The target is a bacterial ACT domain-containing protein.

Target sequence: MAIRSELTLRLQNSPGALHRVCEILREERISIVALSVESAGRLRIIVNNPQRAVSALETRNYAVQAQDVLFLELSHSLGSLEEATRLLTNADVNINYIYAAGLGNRINVAVVIGVENIVRAASLVGL

Starting antibody Fv, with each chain numbered sequentially: VH: QVQLVQSGAEVKKPGSSVKVSCKASGYDFGYYFLHWVRQAPGQGLEWIGYILAGYGHTEYNQNFKDKATITADESTNTAYMELSSLRSEDTAFYFCARKIFVLGYWGQGTTVTVSS VL: DIQLTQSPSSLSASVGDRVTMSCKSSQSVYNLFHKKDFLAWYQQKPGKAPKLLIYWASSLHSGVPSRFSGSGSGTDFTLTISSLQPEDIATYYCHQSNKGSTFGGGTKLEIK

Predicted starting complex, target first:
Amino acid sequence: MAIRSELTLRLQNSPGALHRVCEILREERISIVALSVESAGRLRIIVNNPQRAVSALETRNYAVQAQDVLFLELSHSLGSLEEATRLLTNADVNINYIYAAGLGNRINVAVVIGVENIVRAASLVGL
Amino acid sequence: QVQLVQSGAEVKKPGSSVKVSCKASGYDFGYYFLHWVRQAPGQGLEWIGYILAGYGHTEYNQNFKDKATITADESTNTAYMELSSLRSEDTAFYFCARKIFVLGYWGQGTTVTVSS
Amino acid sequence: DIQLTQSPSSLSASVGDRVTMSCKSSQSVYNLFHKKDFLAWYQQKPGKAPKLLIYWASSLHSGVPSRFSGSGSGTDFTLTISSLQPEDIATYYCHQSNKGSTFGGGTKLEIK
């Protein structure tokens, strides 16, 4: 799947802030596919049901933003990520951020890429 | 399962317009490219254009830029293709198809007949 | 734009024959992210939508008989039917989807 909805919210700078978000999603039976916790407490998260996750988090007073990202499954080959990022750059697709998450049986790596122009990026990856 | 169900056959006079629909189900309509393809009687397949429904982004075959307008309605999961200024040479079968790397899922086709 | 040239434009063969047909592209159809040639083969019978046979140049689509196979890479591609059956009467199209969308002109297959 190449386009996915990513949720962004800010965590308080306190112990247990991430745990509380994870707890809410578990209570709502929402699976976490990938996440990244960045400096200044920015949480980026991909879930199996983004609309329901937004509703659950907003009900609990989280301010949640949603944006579309590339979600790629790359082989475990050496240089796969370097090659993918170079190809996007050479096609003038600006990468704002990138993070990786493992899939179950470790055949592929899931890579989340935030890009400036998602339509152009989706076309480039063959959607 | 993925389905694309197109509107019924149309008979039109030259100079008029027609709007063909393609109702999608079984997938996230806004996140995949949906293509339109034409086939005149006895002829090969011609690509018309596509839409990425969640963004309203369209691209067209140069030969169809002044003929076809592709739109989508996410609330009904339906894509549309409007053909304007119809001529007899616009008589054809029109298909919608969803791309995942290839055009794997096709609508059943819509016959458009343009006759005096 | 990428052009696809199919040859022959028509061909006639007997049941049981091995049949091959060609698709040549004006540019590479290799997708660098997926490391696959985005070249597909379709079967179309009159009055029906095209049916996907082969994707990524050589991958057999689910439910397609194993007598169909695809080969080739880069710009030169071949569809092969190892033992022609009566139901294989159709027109066959190649299609590239790596840069825009392009169909070949088709190969009409008839049974002698």

All structures and effects on binding described here are computed, and none has been measured.

The first step is the heavy-chain substitution F33->H in CDR-H1, where the phenylalanine rests against target A122, S123 and L127. The result is a large predicted loss. The model cannot place the variant on the target with confidence, so it has no contacts to interpret. Histidine is smaller and more polar than phenylalanine, and probably suits this mostly nonpolar surface poorly.

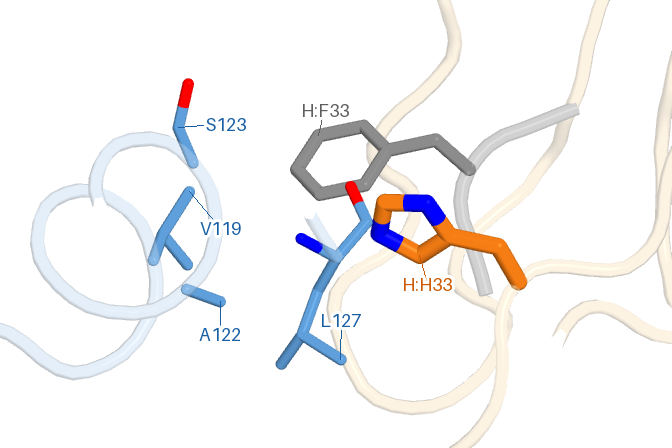
Heavy-chain F33->H beside target V119, A122, S123 and L127, with the old side chain in gray, the new one in orange and the target's residues in blue. Dashes in these pictures mark polar contacts in a single prediction; some don't hold up in repeat predictions, and the text doesn't count them.

Heavy-chain Y55->N replaces a CDR-H2 tyrosine that hydrogen-bonds to target D68 and lies against D68, I118 and V119. This variant underperforms the baseline, still the starting design, by a wide margin in silico. Again no reliable binding mode emerges. Asparagine can form hydrogen bonds, but it likely lacks the reach and the nonpolar surface to serve both the aspartate and its hydrophobic neighbors.

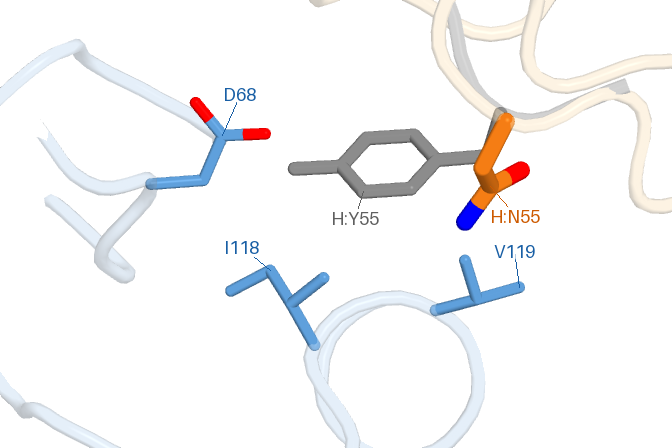
Heavy-chain Y55->N with target D68, I118 and V119.

In CDR-L1, light-chain H34->Q changes a histidine that hydrogen-bonds to the backbone of target V125. By the model, the variant is much more likely to bind, and it becomes the baseline. Glutamine keeps the backbone bond and also touches target M1, while light-chain F33 loses contact with target A84. A flexible amide may satisfy the backbone more comfortably than a rigid ring, while also reaching the target's N-terminus.

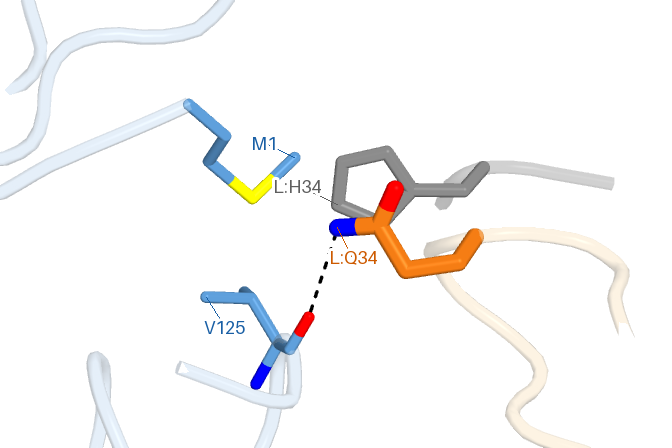
Light-chain H34->Q with target M1 and V125.

The next step, heavy-chain Y55->V, again removes the tyrosine that links target D68 to I118 and V119. The variant is expected to be a weaker binder and is set aside. Valine touches D68 and I118, but neither forms the hydrogen bond nor reaches V119. Neighboring contacts shift as well: heavy-chain Y31 lets go of target D68 and picks up S5, and heavy-chain F33 leaves target S123. Nonpolar bulk appears to replace part of what tyrosine does, which may explain why the loss is milder than with asparagine.

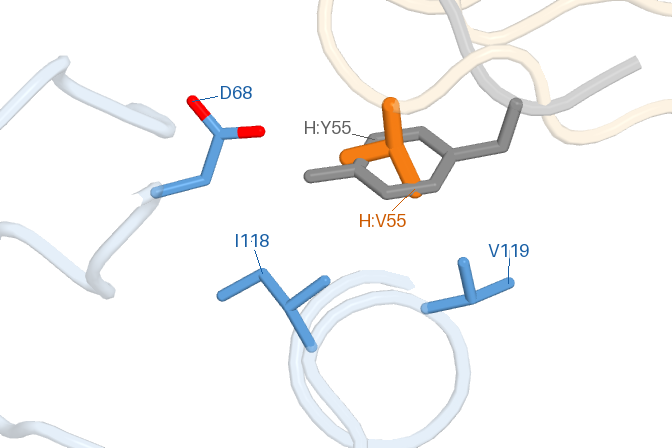
Heavy-chain Y55->V with target D68, I118 and V119.

Heavy-chain I100->Y alters a CDR-H3 residue that has no persistent contact with the target. It brings a predicted gain and joins light-chain Q34 in the baseline. The tyrosine hydrogen-bonds to the backbone of target M1 and sits against both M1 and L127. Heavy-chain F101 now also meets M1, and light-chain F33 recovers its contact with target A84. The likely advantage is a longer side chain that spans the two ends of the target sequence, offering a ring to their nonpolar side chains and a polar group to the backbone.

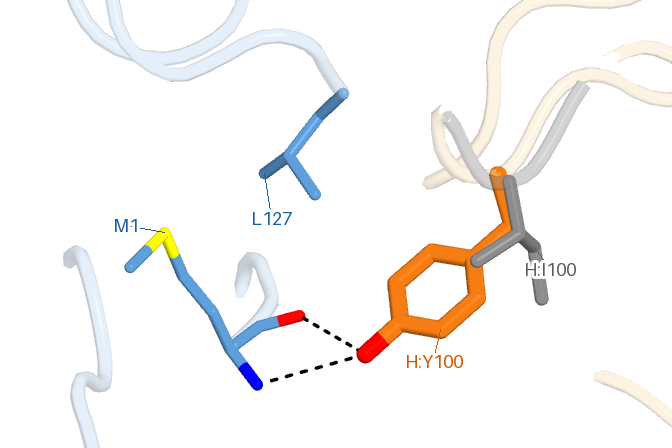
Heavy-chain I100->Y with target M1 and L127.

Heavy-chain G56->S adds a side chain at a CDR-H2 position that does not steadily engage the target. Predicted binding is essentially unchanged, and the baseline keeps glycine. Serine finds no partner on the target either, and the loop seems to tolerate it.

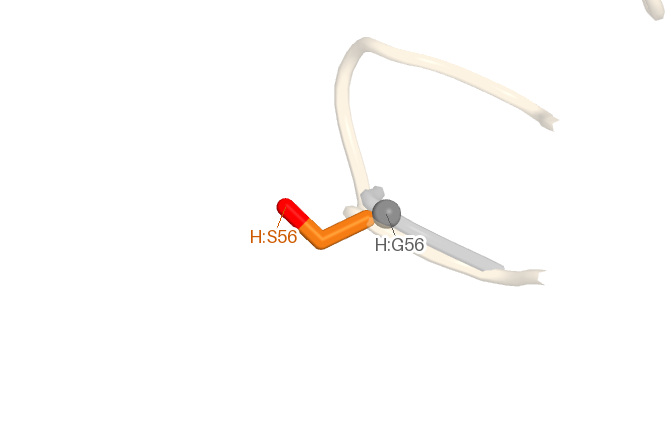
Close-up of heavy-chain G56->S, with no target residue near enough to be drawn.

With heavy-chain F33->V, an aliphatic residue replaces the ring that, in the current baseline, covers target A122 and L127. The variant underperforms in silico and is dropped. Valine only grazes L127, and heavy-chain K99 loses its hydrogen bond to that residue's backbone, although heavy-chain Y55 gains packing against target D68. Together with the histidine result, this suggests that the site needs a side chain that is both large and nonpolar.

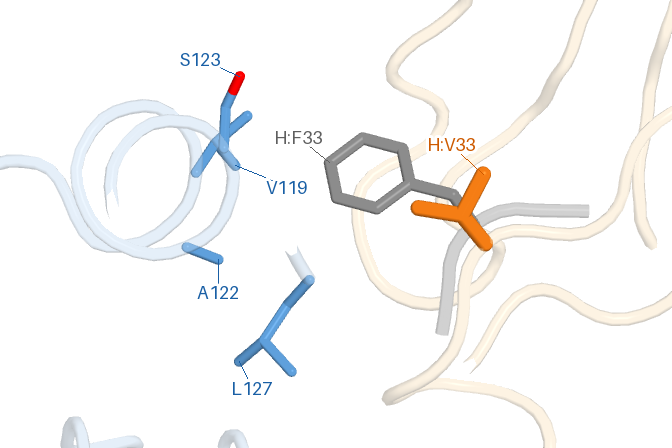
Heavy-chain F33->V with target V119, A122, S123 and L127.

Light-chain Y30->R introduces a positive charge at a CDR-L1 position with no lasting target contact. The model rates the variant about as likely to bind as the baseline, which stays as it is. Arginine also remains clear of the target, presumably leaving its charge with little to act on.

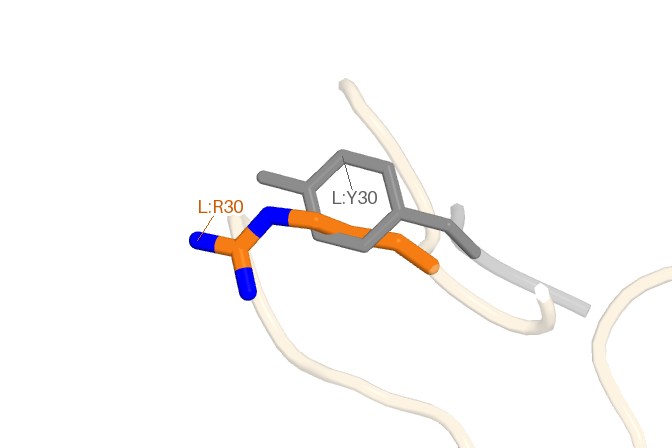
Close-up of light-chain Y30->R, with no target residue near enough to be drawn.

Further along that loop, light-chain L32->N exchanges a leucine that leans on target L87. There is no appreciable predicted gain or loss, and leucine is retained. Asparagine still touches L87, while heavy-chain F101 loses contact with target M1. Since a polar residue serves about equally well, this contact probably depends little on hydrophobicity.

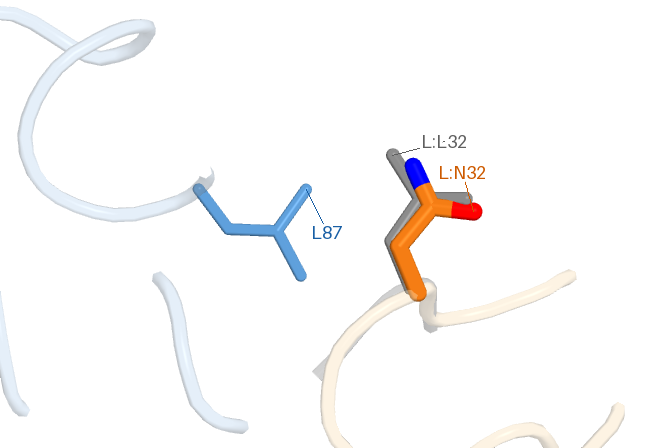
Light-chain L32->N with target L87.

Heavy-chain K99->E reverses the charge of a CDR-H3 lysine that hydrogen-bonds to the backbone of target G126 and L127 and lies along L127. A much weaker binder is expected, and the substitution is not kept. The modelled complex is too uncertain to yield contacts. Glutamate cannot donate hydrogen bonds to backbone oxygens as lysine does, and it may also be repelled by the carboxylate at L127, where the target sequence ends.

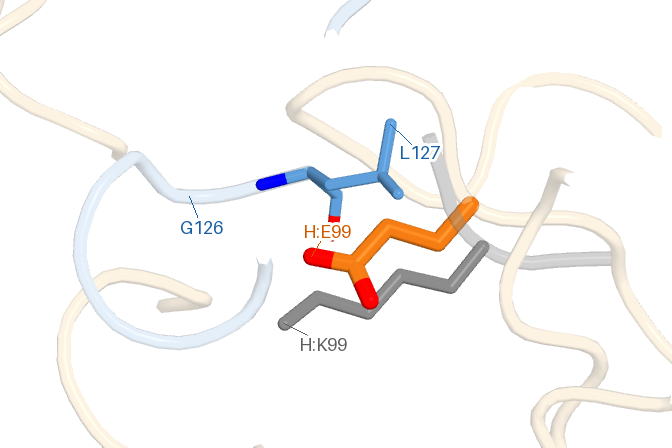
Heavy-chain K99->E with target G126 and L127.

In CDR-H1, heavy-chain Y31->M replaces a tyrosine that spreads across target I3, R4, S5 and D68 and hydrogen-bonds to D68. The model finds this variant less likely to bind, so tyrosine stays. Methionine keeps contact with I3 and D68 but gives up R4, S5 and the hydrogen bond. Heavy-chain Y55 gains packing against D68, apparently too little to compensate. These strand residues seem to favor a broad ring with a polar tip.

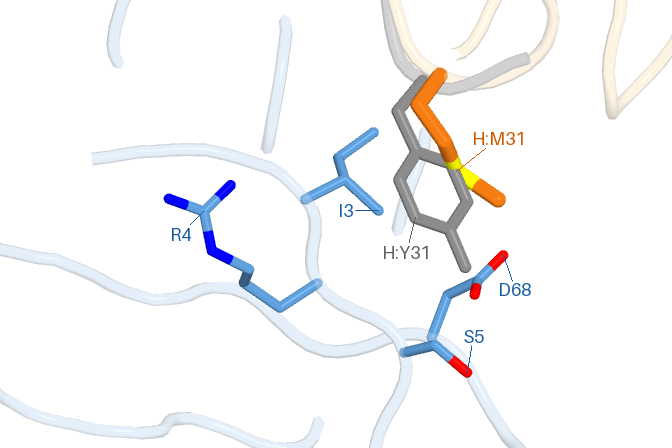
Heavy-chain Y31->M with target I3, R4, S5 and D68.

Light-chain N31->Y enlarges a CDR-L1 residue that hydrogen-bonds to the backbone of target L124. The outcome is a predicted loss, and the baseline is unchanged. Tyrosine nonetheless touches more of the target, bonding to the backbone of S123 and L124 and resting on L124, V125 and G126. Elsewhere, heavy-chain K99 loses its bond to target L127, and light-chain Q34 parts from target M1. The bulky ring may therefore make its own contacts at the expense of more valuable ones.

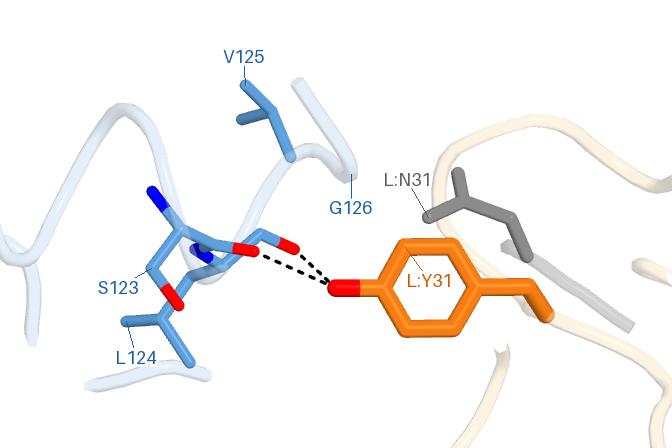
Light-chain N31->Y with target S123, L124, V125 and G126.

Heavy-chain Y55->D puts an acid in place of the tyrosine that bonds to target D68 and covers I118 and V119. In silico it underperforms severely, and it is discarded. The aspartate sits close to the like charge of D68, the hydrophobic contacts at this position vanish, and heavy-chain Y31 also disengages from D68. Repulsion plausibly contributes, but neutral asparagine also gives a large predicted loss, so removing the ring and its hydroxyl is probably much of the cause.

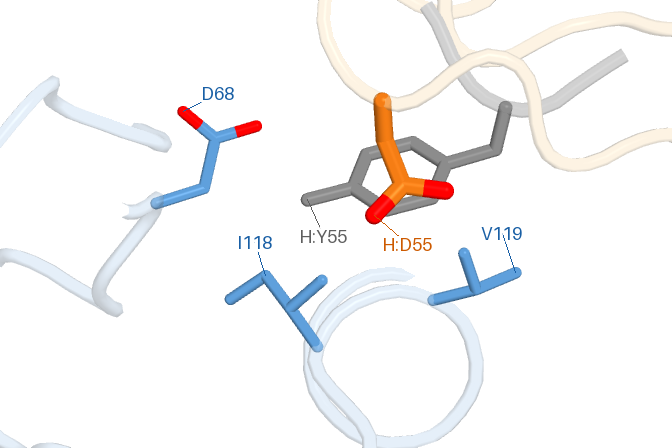
Heavy-chain Y55->D with target D68, I118 and V119.

Heavy-chain F33->I places a branched side chain where phenylalanine meets target A122 and L127. The predicted loss is large, and phenylalanine remains. Like valine, isoleucine scarcely reaches L127, and heavy-chain K99 loses its bond to that residue. Heavy-chain F101 also leaves target M1. Branched residues seem unable to reproduce the reach and flat face of the ring, though the contacts do not clearly explain why isoleucine fares worse than valine.

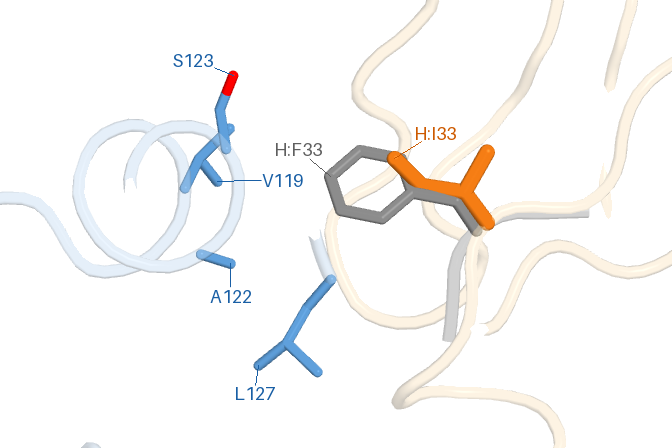
Heavy-chain F33->I with target V119, A122, S123 and L127.

The best design overall carries heavy-chain I100->Y/light-chain H34->Q. It is expected to be a much stronger binder than the starting design, and its interface is modelled with moderate confidence.

Final sequence: VH: QVQLVQSGAEVKKPGSSVKVSCKASGYDFGYYFLHWVRQAPGQGLEWIGYILAGYGHTEYNQNFKDKATITADESTNTAYMELSSLRSEDTAFYFCARKYFVLGYWGQGTTVTVSS VL: DIQLTQSPSSLSASVGDRVTMSCKSSQSVYNLFQKKDFLAWYQQKPGKAPKLLIYWASSLHSGVPSRFSGSGSGTDFTLTISSLQPEDIATYYCHQSNKGSTFGGGTKLEIK

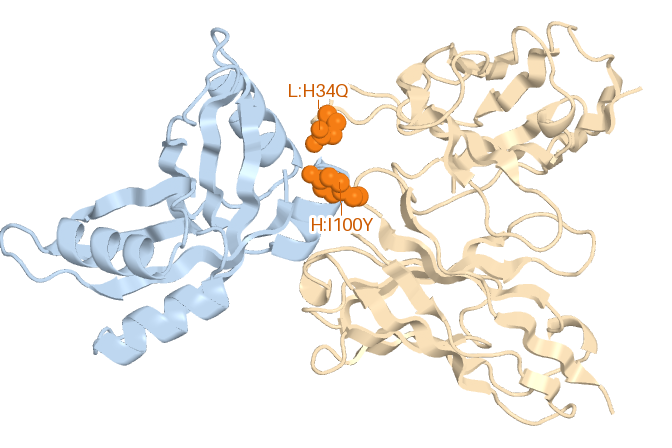
The whole final complex, with the target in pale blue, the binder in pale orange and the side chains that differ from the start as orange spheres.

The predictions favor a binder that grips the target's C-terminal stretch together with the adjacent M1. This calls for a large nonpolar ring at heavy-chain 33, a positively charged hydrogen-bond donor at heavy-chain 99 and a tyrosine at heavy-chain 100. Compact or flexible amides, light-chain N31 and Q34, suit the backbone of target L124 and V125. Around target D68, the model prefers tyrosines at heavy-chain 31 and 55, each combining a hydrogen bond with broad packing.

Light-chain F33 on the hydrophobic patch around target L87, and the salt bridge from light-chain K35 to target E83, also belong to the modelled interface, but their importance is untested. Heavy-chain 56 and light-chain 30 and 32 tolerate the substitutions tried. The predictions argue against acids at heavy-chain 55 or 99, smaller replacements for the rings at heavy-chain 31, 33 and 55, and added bulk at light-chain 31.